# Mutating a minibinder against a Treponema 5' nucleotidase

The target was an NT5C-type 5' nucleotidase from an uncultured Treponema species, or possibly one domain of it.

Target sequence: MIIQKIFIDMDGVLADFNRGLSELLNVTPMPQENQPMHWQEEMWSAISEYARFYRDLEPVSGAVEGFNQLFSRYGDRVEILTGVPKPNRNVPFATPDKIEWVKKYLSPKVKVNAVLRAEKLNFCHGKDFILIDDYKKNIAEWKETGGTAILFNSWQDTLTVIEELENQNV

Starting minibinder sequence: MTLQERYDELIAQYAALGFASDKEIAEMRRQFAAANEFDQEIILEYLIRYVENPRLGDDEDDWR

Backbone model:
């Protein structure tokens, strides 16, 4: 396969959202998207009160090194594709803070696409458009659109899958 | 228009969409009032996008 684009999710892949949230609230990390609505309201209230939550996240293990390997090899084919919360969650600085985070830990040269989750699939233009994302719904939607998606577990595994894809004749 | 006047128009349009509770709207207004002018402009740009594309507000997993 000749890879045309690699889109890298941010929360849970590059920036350690679950660790940040756990430290903020003493919350046991689990799929928060499966929690009752009142749980999400408490989470968003706490994040909004923190002010710069997304800017202050720590990198996921191996993320800086893994990003650098991909960006060195693929250059401007690598882009960040990250979800940001809608207005009523009251975190309006998520986008500029994510951009600052990327400049601090990764690169000022990589393109950052900060969108709503539902908009992510609009970046998929065929099987040679790769998504790296930790959310199974995003993976399924990208594949259904005709793209190639890697469900993130670790940077070591992800880099291995990228090498396998390049060696495929499809 | 002033930043406050622009905000008042946009937040009323957003509230009318029905995706936010009265409590959420009140917290958004409080945040805007406490923000400096630079941050107020960021808040406006963030809000404009959703007022112009109201279907984007339906997703409960928006941040993923």
């Amino acid at each position: 396969m000749i890879i045309q684009k690699i889109f890298i999710d941010m929360d849970g892949v590059l920036a350690d959202f679950n660790r940040g949230l756990s430290e903020l609230l003493n919350v046991t990390p689990m799929p928060q998207e499966n929690q009752p609505m009142h749980w999400q309201e408490e989470m968003w209230s706490a994040i909004s009160e923190y002010a710069r939550f997304y800017r202050d996240l720590e990198p996921v293990s191996g993320a800086v090194e893994g990003f650098n390997q991909l960006f060195s090899r693929y250059g401007d084919r690598v882009e960040i594709l990250t979800g940001v919360p809608k207005p009523n969650r009251n975190v309006p600085f998520a986008t500029p803070d994510k951009i600052e985070w990327v400049k601090k830990y990764l690169s000022p040269k990589v393109k950052v696409n900060a969108v709503l989750r539902a908009e992510k699939l609009n970046f998929c233009h065929g099987k040679d458009f790769i998504l790296i994302d930790d959310y199974k719904k995003n993976i399924a939607e990208w594949k259904e659109t005709g793209g190639t998606a890697i469900l993130f577990n670790s940077w070591q595994d992800t880099l291995t899958v990228i090498e396998e894809l390049e060696n495929q004749n499809v | 228009m002033t930043l406050q006047e622009r905000y008042d128009e946009l937040i009323a349009q957003y509230a009318a969409l029905g995706f936010a509770s009265d409590k959420e709207i009140a917290e958004m207004r409080r945040q805007f009032a406490a923000a400096n002018e630079f941050d107020q402009e960021i808040i406006l740009e963030y809000l404009i996008r959703y007022v112009e594309n109201p279907r984007l507000g339906d997703d409960e997993d928006d941040w993923r």

All structures and outcomes below were computed rather than measured, and remain plausible but untested predictions.

## Y46->I + Y50->F

Binder Y46 hydrogen-bonded to the target's P85 and K86 backbone and lay against K86, P87 and P92, while binder Y50 touched target K86, P87 and L116. Computed binding was essentially unchanged, so the starting sequence remained the working design, the best so far and the basis for further mutations. I46 touched only P87, whereas F50 kept all three partners. Neither hydroxyl appeared essential.

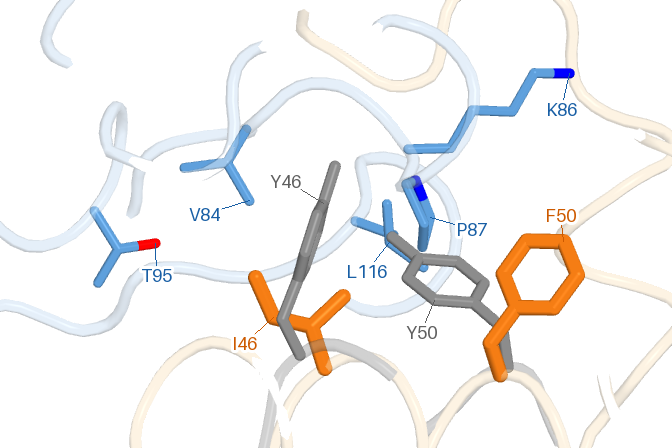
Y46->I + Y50->F near target K86, P87 and L116, with old side chains gray, new ones orange and target residues blue. Here and below, any dashes link polar atoms that lie close in one sampled model; the text follows the consensus of the predictions, so the two can differ.

## L47->V + L56->V

Binder L47 rested on target P87, and binder L56 on target L116 and E119. The candidate matched the working design in silico and was not adopted. V47 only grazed P87 and V56 had no stable partner, suggesting that these hydrophobic contacts were dispensable.

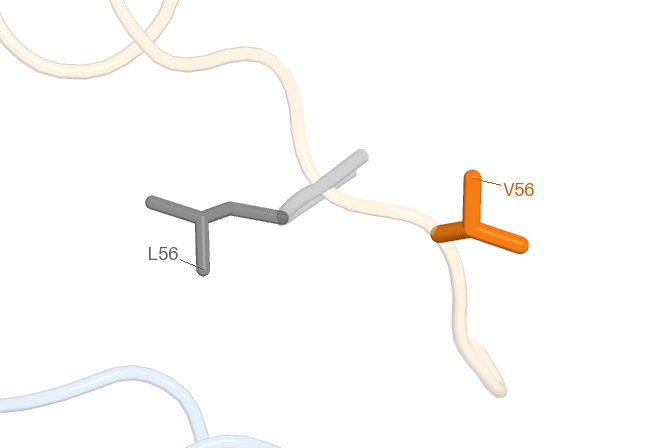
L56->V, with no target residue near enough to be drawn.

## D39->A + D62->L

Binder D39 touched target F93. Binder D62, in the C-terminal tail, lay against target P85 and K86, formed a salt bridge with R89, and hydrogen-bonded to the K86 and R117 backbone. Computed binding fell sharply, and no reliable pose emerged. Leucine cannot replace a carboxylate beside arginine, a plausible cause, although D39->A may have contributed.

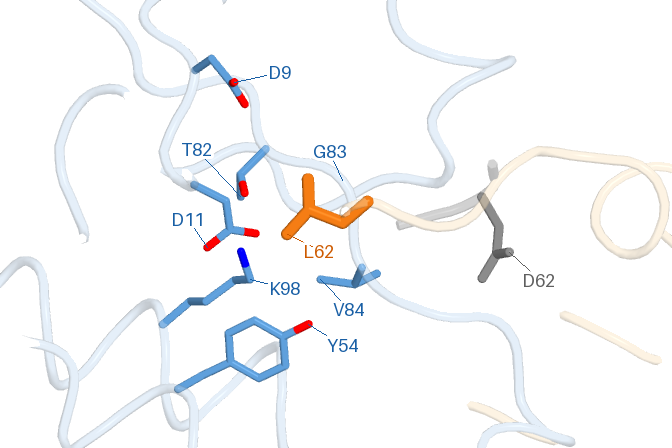
D62->L laid onto the earlier pose, near target D11, G83, V84 and K98.

## D39->M + W63->Q

Here binder D39, beside target F93, was changed along with W63, which packed against target F17, W44 and P85. This candidate underperformed in silico. M39 reached target P92, F93 and P96, but Q63 made only glancing contacts, and binder Y14 lost its hold on target N88. Either local or distant losses could have been responsible.

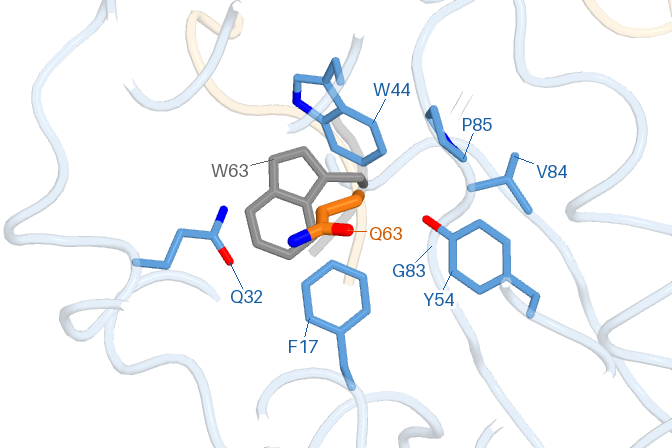
W63->Q among target F17, W44, V84 and P85.

## D61->N + D62->Y

Binder D61 hydrogen-bonded to target Y135 and formed a salt bridge with K137, while D62 paired with target R89. Computed binding went down. N61 made a backbone hydrogen bond to target Q32, Y62 lay against R117 and Y135, and binder E60 also lost R89. Removing two negative charges probably suited this basic surface poorly.

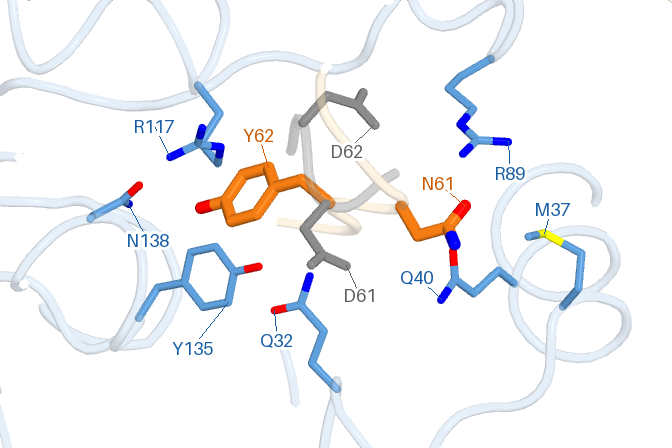
D61->N + D62->Y near target Q32, R89, R117 and Y135.

## Y46->F + R49->M

Binder Y46 hydrogen-bonded to the target backbone at P85 and K86, and binder R49 formed a salt bridge with target E119. In silico the candidate was level with the working design, which was retained. F46 packed against target V84, K86, P87 and P92, while M49 found no lasting partner. The lost polar interactions seemed to matter little.

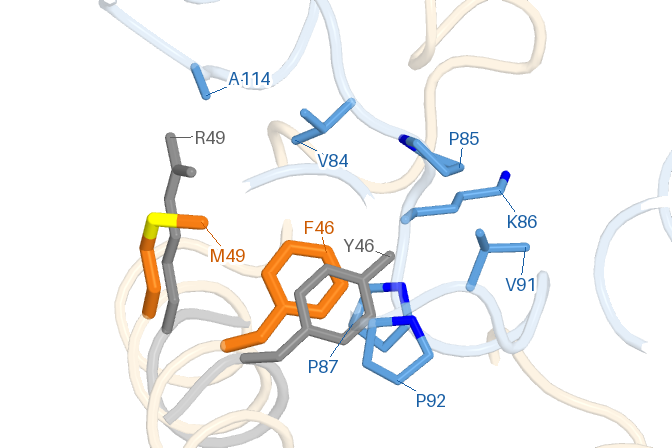
Y46->F + R49->M beside target V84, K86, P87 and P92.

## A20->N + D62->L

Binder A20 sat against target N88, and D62 bound the target's K86 backbone and R89. The candidate underperformed severely in silico, with no trustworthy pose. A second large drop with L62, under a different accompanying mutation, pointed to the loss of this aspartate as the likely cause.

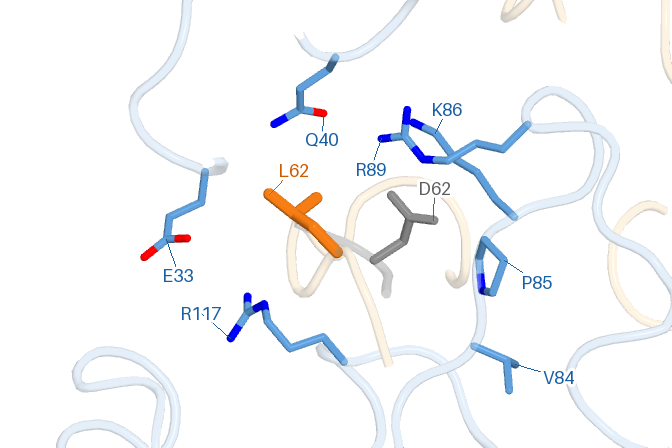
D62->L laid onto the earlier pose, near target P85, K86, R89 and R117.

## I43->T + D59->S

Binder I43 packed against target P92 and F93, while D59 made a backbone hydrogen bond to target K86 and a salt bridge with R117. Computed binding dropped steeply, and the binder could not be placed with confidence. Threonine offers less hydrophobic surface and serine has no charge, so either mutation could have done the damage.

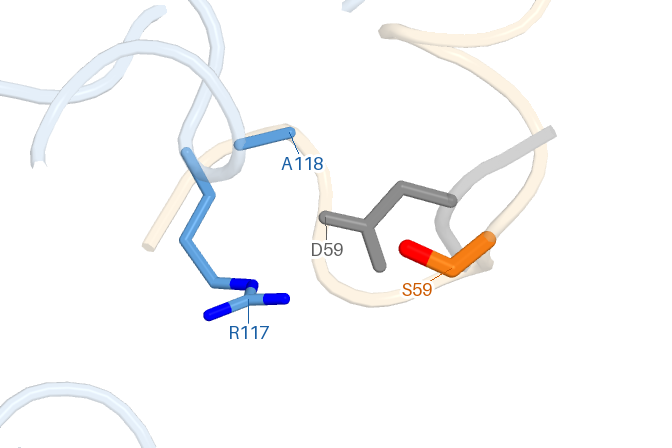
D59->S beside target R117 and A118.

## M28->R + Y50->I

Binder M28 touched target P87 and N90, and Y50 covered target K86, P87 and L116. A large fall in computed binding followed, leaving no dependable pose. Since F50 had been tolerated, the position may need an aromatic ring; alternatively, a charged R28 may have fitted badly against the nonpolar P87.

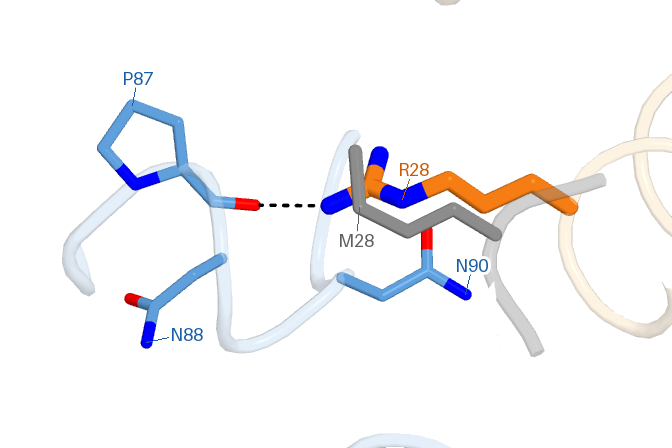
M28->R near target P87, N88 and N90.

## I43->K + D62->E

Binder I43 lay on target P92 and F93, and D62 engaged target K86 and R89. This pair underperformed by a wide margin in silico and gave no credible pose. Lysine brought charge to a hydrophobic contact, while glutamate kept the charge of D62 but lengthened its reach. Either could have disturbed the fit.

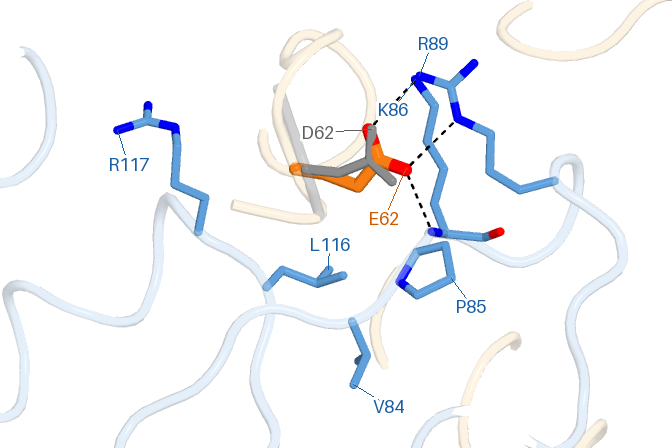
D62->E near target P85, K86, R89 and R117.

## F19->N + E27->G

Binder F19 and E27 only brushed target N88 and N90, respectively. Computed binding held steady, and the candidate was set aside. N19 and G27 remained just as marginal, consistent with neither side chain contributing much.

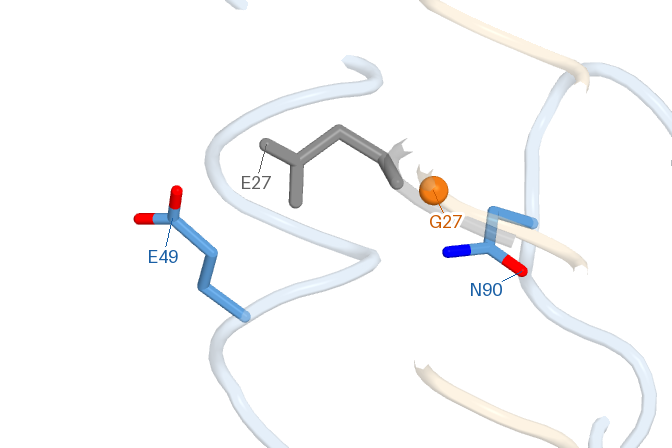
E27->G near target E49 and N90.

## D39->R + I48->A

Binder D39 touched target F93, whereas I48 had no persistent target contact. The candidate outperformed the starting sequence in silico and became the working design. R39 still touched F93 but sat near the like-charged target R52, and A48 remained out of contact. These contacts did not explain the gain.

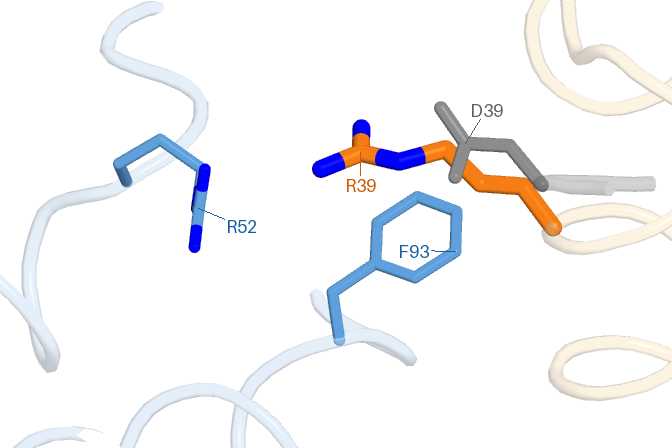
D39->R beside target R52 and F93.

## R30->Y + E60->L

In the new working design, binder R30 had no stable target partner, and E60 made a backbone hydrogen bond to target R89. Computed binding declined. Neither Y30 nor L60 engaged the target, and binder D62 lost its hydrogen bonds to the target's K86 and R117 backbone. A hydrophobic residue may have unsettled the acidic tail.

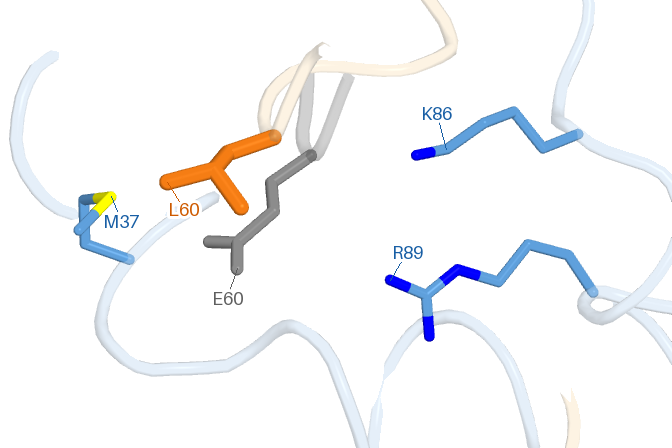
E60->L near target M37, K86 and R89.

## Y46->L + W63->G

Binder Y46 hydrogen-bonded to the target's P85 backbone and touched K86, P87 and P92. Binder W63 lay against target F17, M43, W44 and P85. Computed binding went up, and both mutations were carried forward. L46 kept P87 and P92, while G63 made only faint contacts. Binder R49 gained a hydrogen bond to the target's A114 backbone, and binder D59 reached target A118. Glycine's flexibility may have let the tail settle in a way glutamine had not, but its effect could not be separated from that of L46.

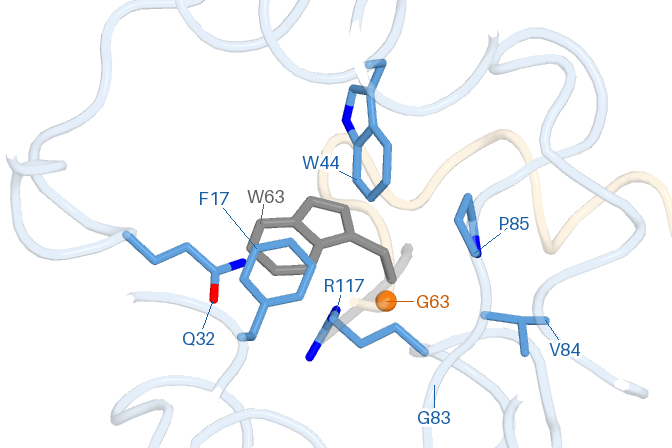
W63->G near target W44, G83, V84, P85 and R117.

## D59->W + E60->D

Binder D59 now formed salt bridges with target R117 and K137, a backbone hydrogen bond to K86 and a contact with A118; E60 merely skimmed target K86. The candidate underperformed the working design in silico. W59 had no stable contact, and D60 took over both salt bridges and the hydrogen bond. Shifting the aspartate by one position apparently did not fully compensate.

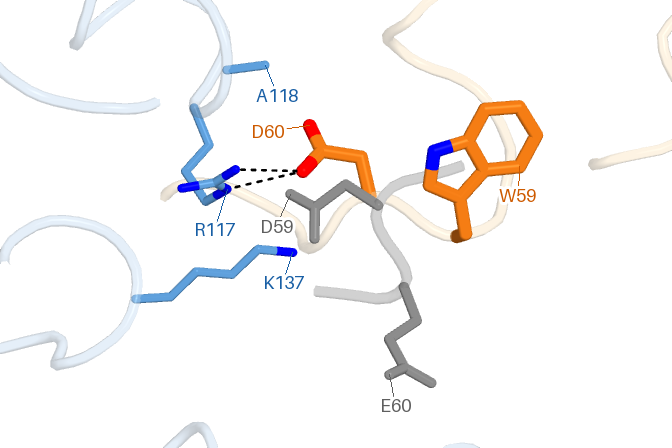
D59->W + E60->D near target R117, A118 and K137.

## E24->Q + R39->D

Binder E24 touched and hydrogen-bonded to target N88, while R39 lay on target F93, close to R52. Computed binding rose, making this the working design. Q24 hydrogen-bonded to the N88 backbone and, through its own backbone, to target N90. The restored D39 touched F93 and P96. An amide can donate hydrogen bonds that a carboxylate cannot, and the repulsion from R52 was removed; either may have helped.

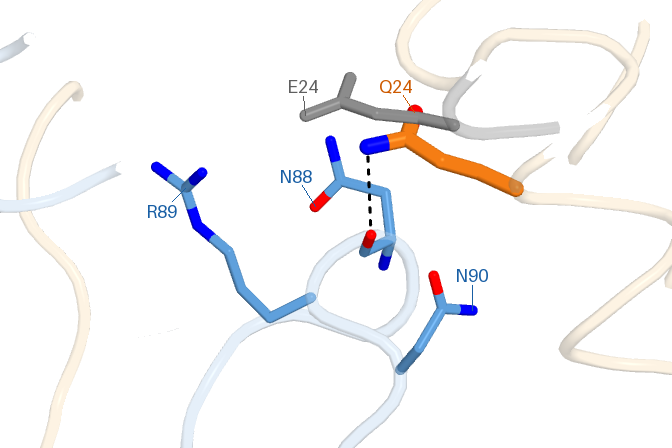
E24->Q beside target N88, R89 and N90.

## Q31->Y + L46->V

Binder Q31 hydrogen-bonded to the target's N90 backbone and packed against N90 and P92; binder L46 by now rested on target V84 and L116. Computed binding went down sharply. The pose shifted, with Y31 hydrogen-bonding to target P96 and E100, V46 touching T95 and A114, and binder Y14 losing target P87 and N88. The bulkier tyrosine, the shorter valine or both may have moved the helices out of register.

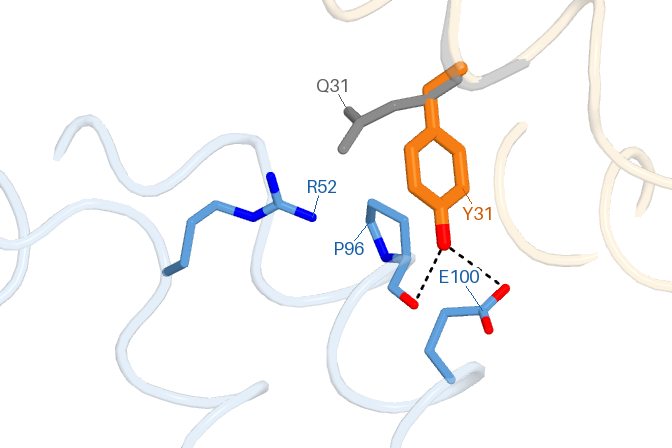
Q31->Y near target R52, P96 and E100.

## F19->H + L44->I

Binder F19 made a backbone hydrogen bond to target N88, and L44 had no lasting contact. The candidate outperformed the working design in silico and replaced it. H19 kept the same bond and I44 stayed out of contact. In the tail, binder D61 gained a backbone hydrogen bond and D62 a salt bridge, both to target K86. Any benefit was probably indirect, as the mutated residues' own contacts did not account for it.

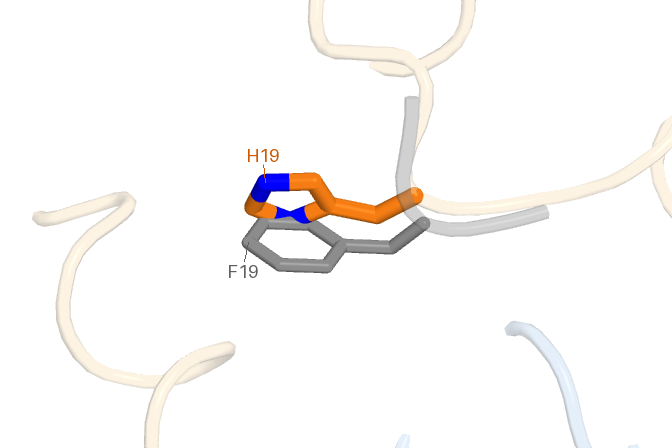
F19->H, with no target residue within drawing distance.

## The resulting design

That last candidate was the best overall, with a confidently modelled interface and computed binding far above that of the starting sequence. It carried F19->H + E24->Q + L44->I + Y46->L + I48->A + W63->G, position 39 having returned to aspartate.

Final sequence: MTLQERYDELIAQYAALGHASDKQIAEMRRQFAAANEFDQEIIIELLARYVENPRLGDDEDDGR

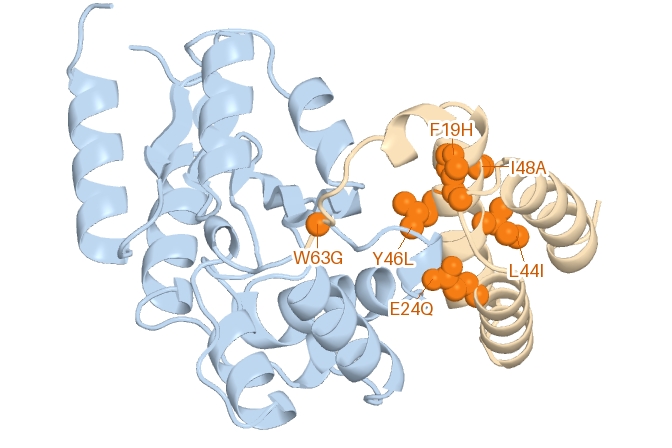
The whole final complex, with the target pale blue, the binder pale orange and side chains that differ from the start as orange spheres.

## What the target wants from a binder

The predictions favored an acidic tail against the target's basic residues, with binder D59 facing R117 and K137, D61 facing Y135 and K137, and D62 facing K86 and R89. The case for aspartate was strongest at 62, where every candidate with a replacement underperformed in silico, even with glutamate. Binder position 63 needed no large ring: in the final model it was glycine, and binder R64 lay against target F17, M43 and W44.

Along the target's V84 to P96 stretch and L116, the predictions favored hydrophobic packing from binder M28, I43, L46 and an aromatic residue at 50. Neutral amides at binder positions 24 and 31 hydrogen-bonded to the target's N88 and N90 backbone. Binder positions 19, 27, 47, 49 and 56 were more forgiving.

The predictions argued against removing the tail's negative charges, placing polar or charged residues at binder 28 or 43, losing the ring at 50, and combining tyrosine at 31 with valine at 46. Because all mutations were made in pairs, these preferences for individual positions remain inferences.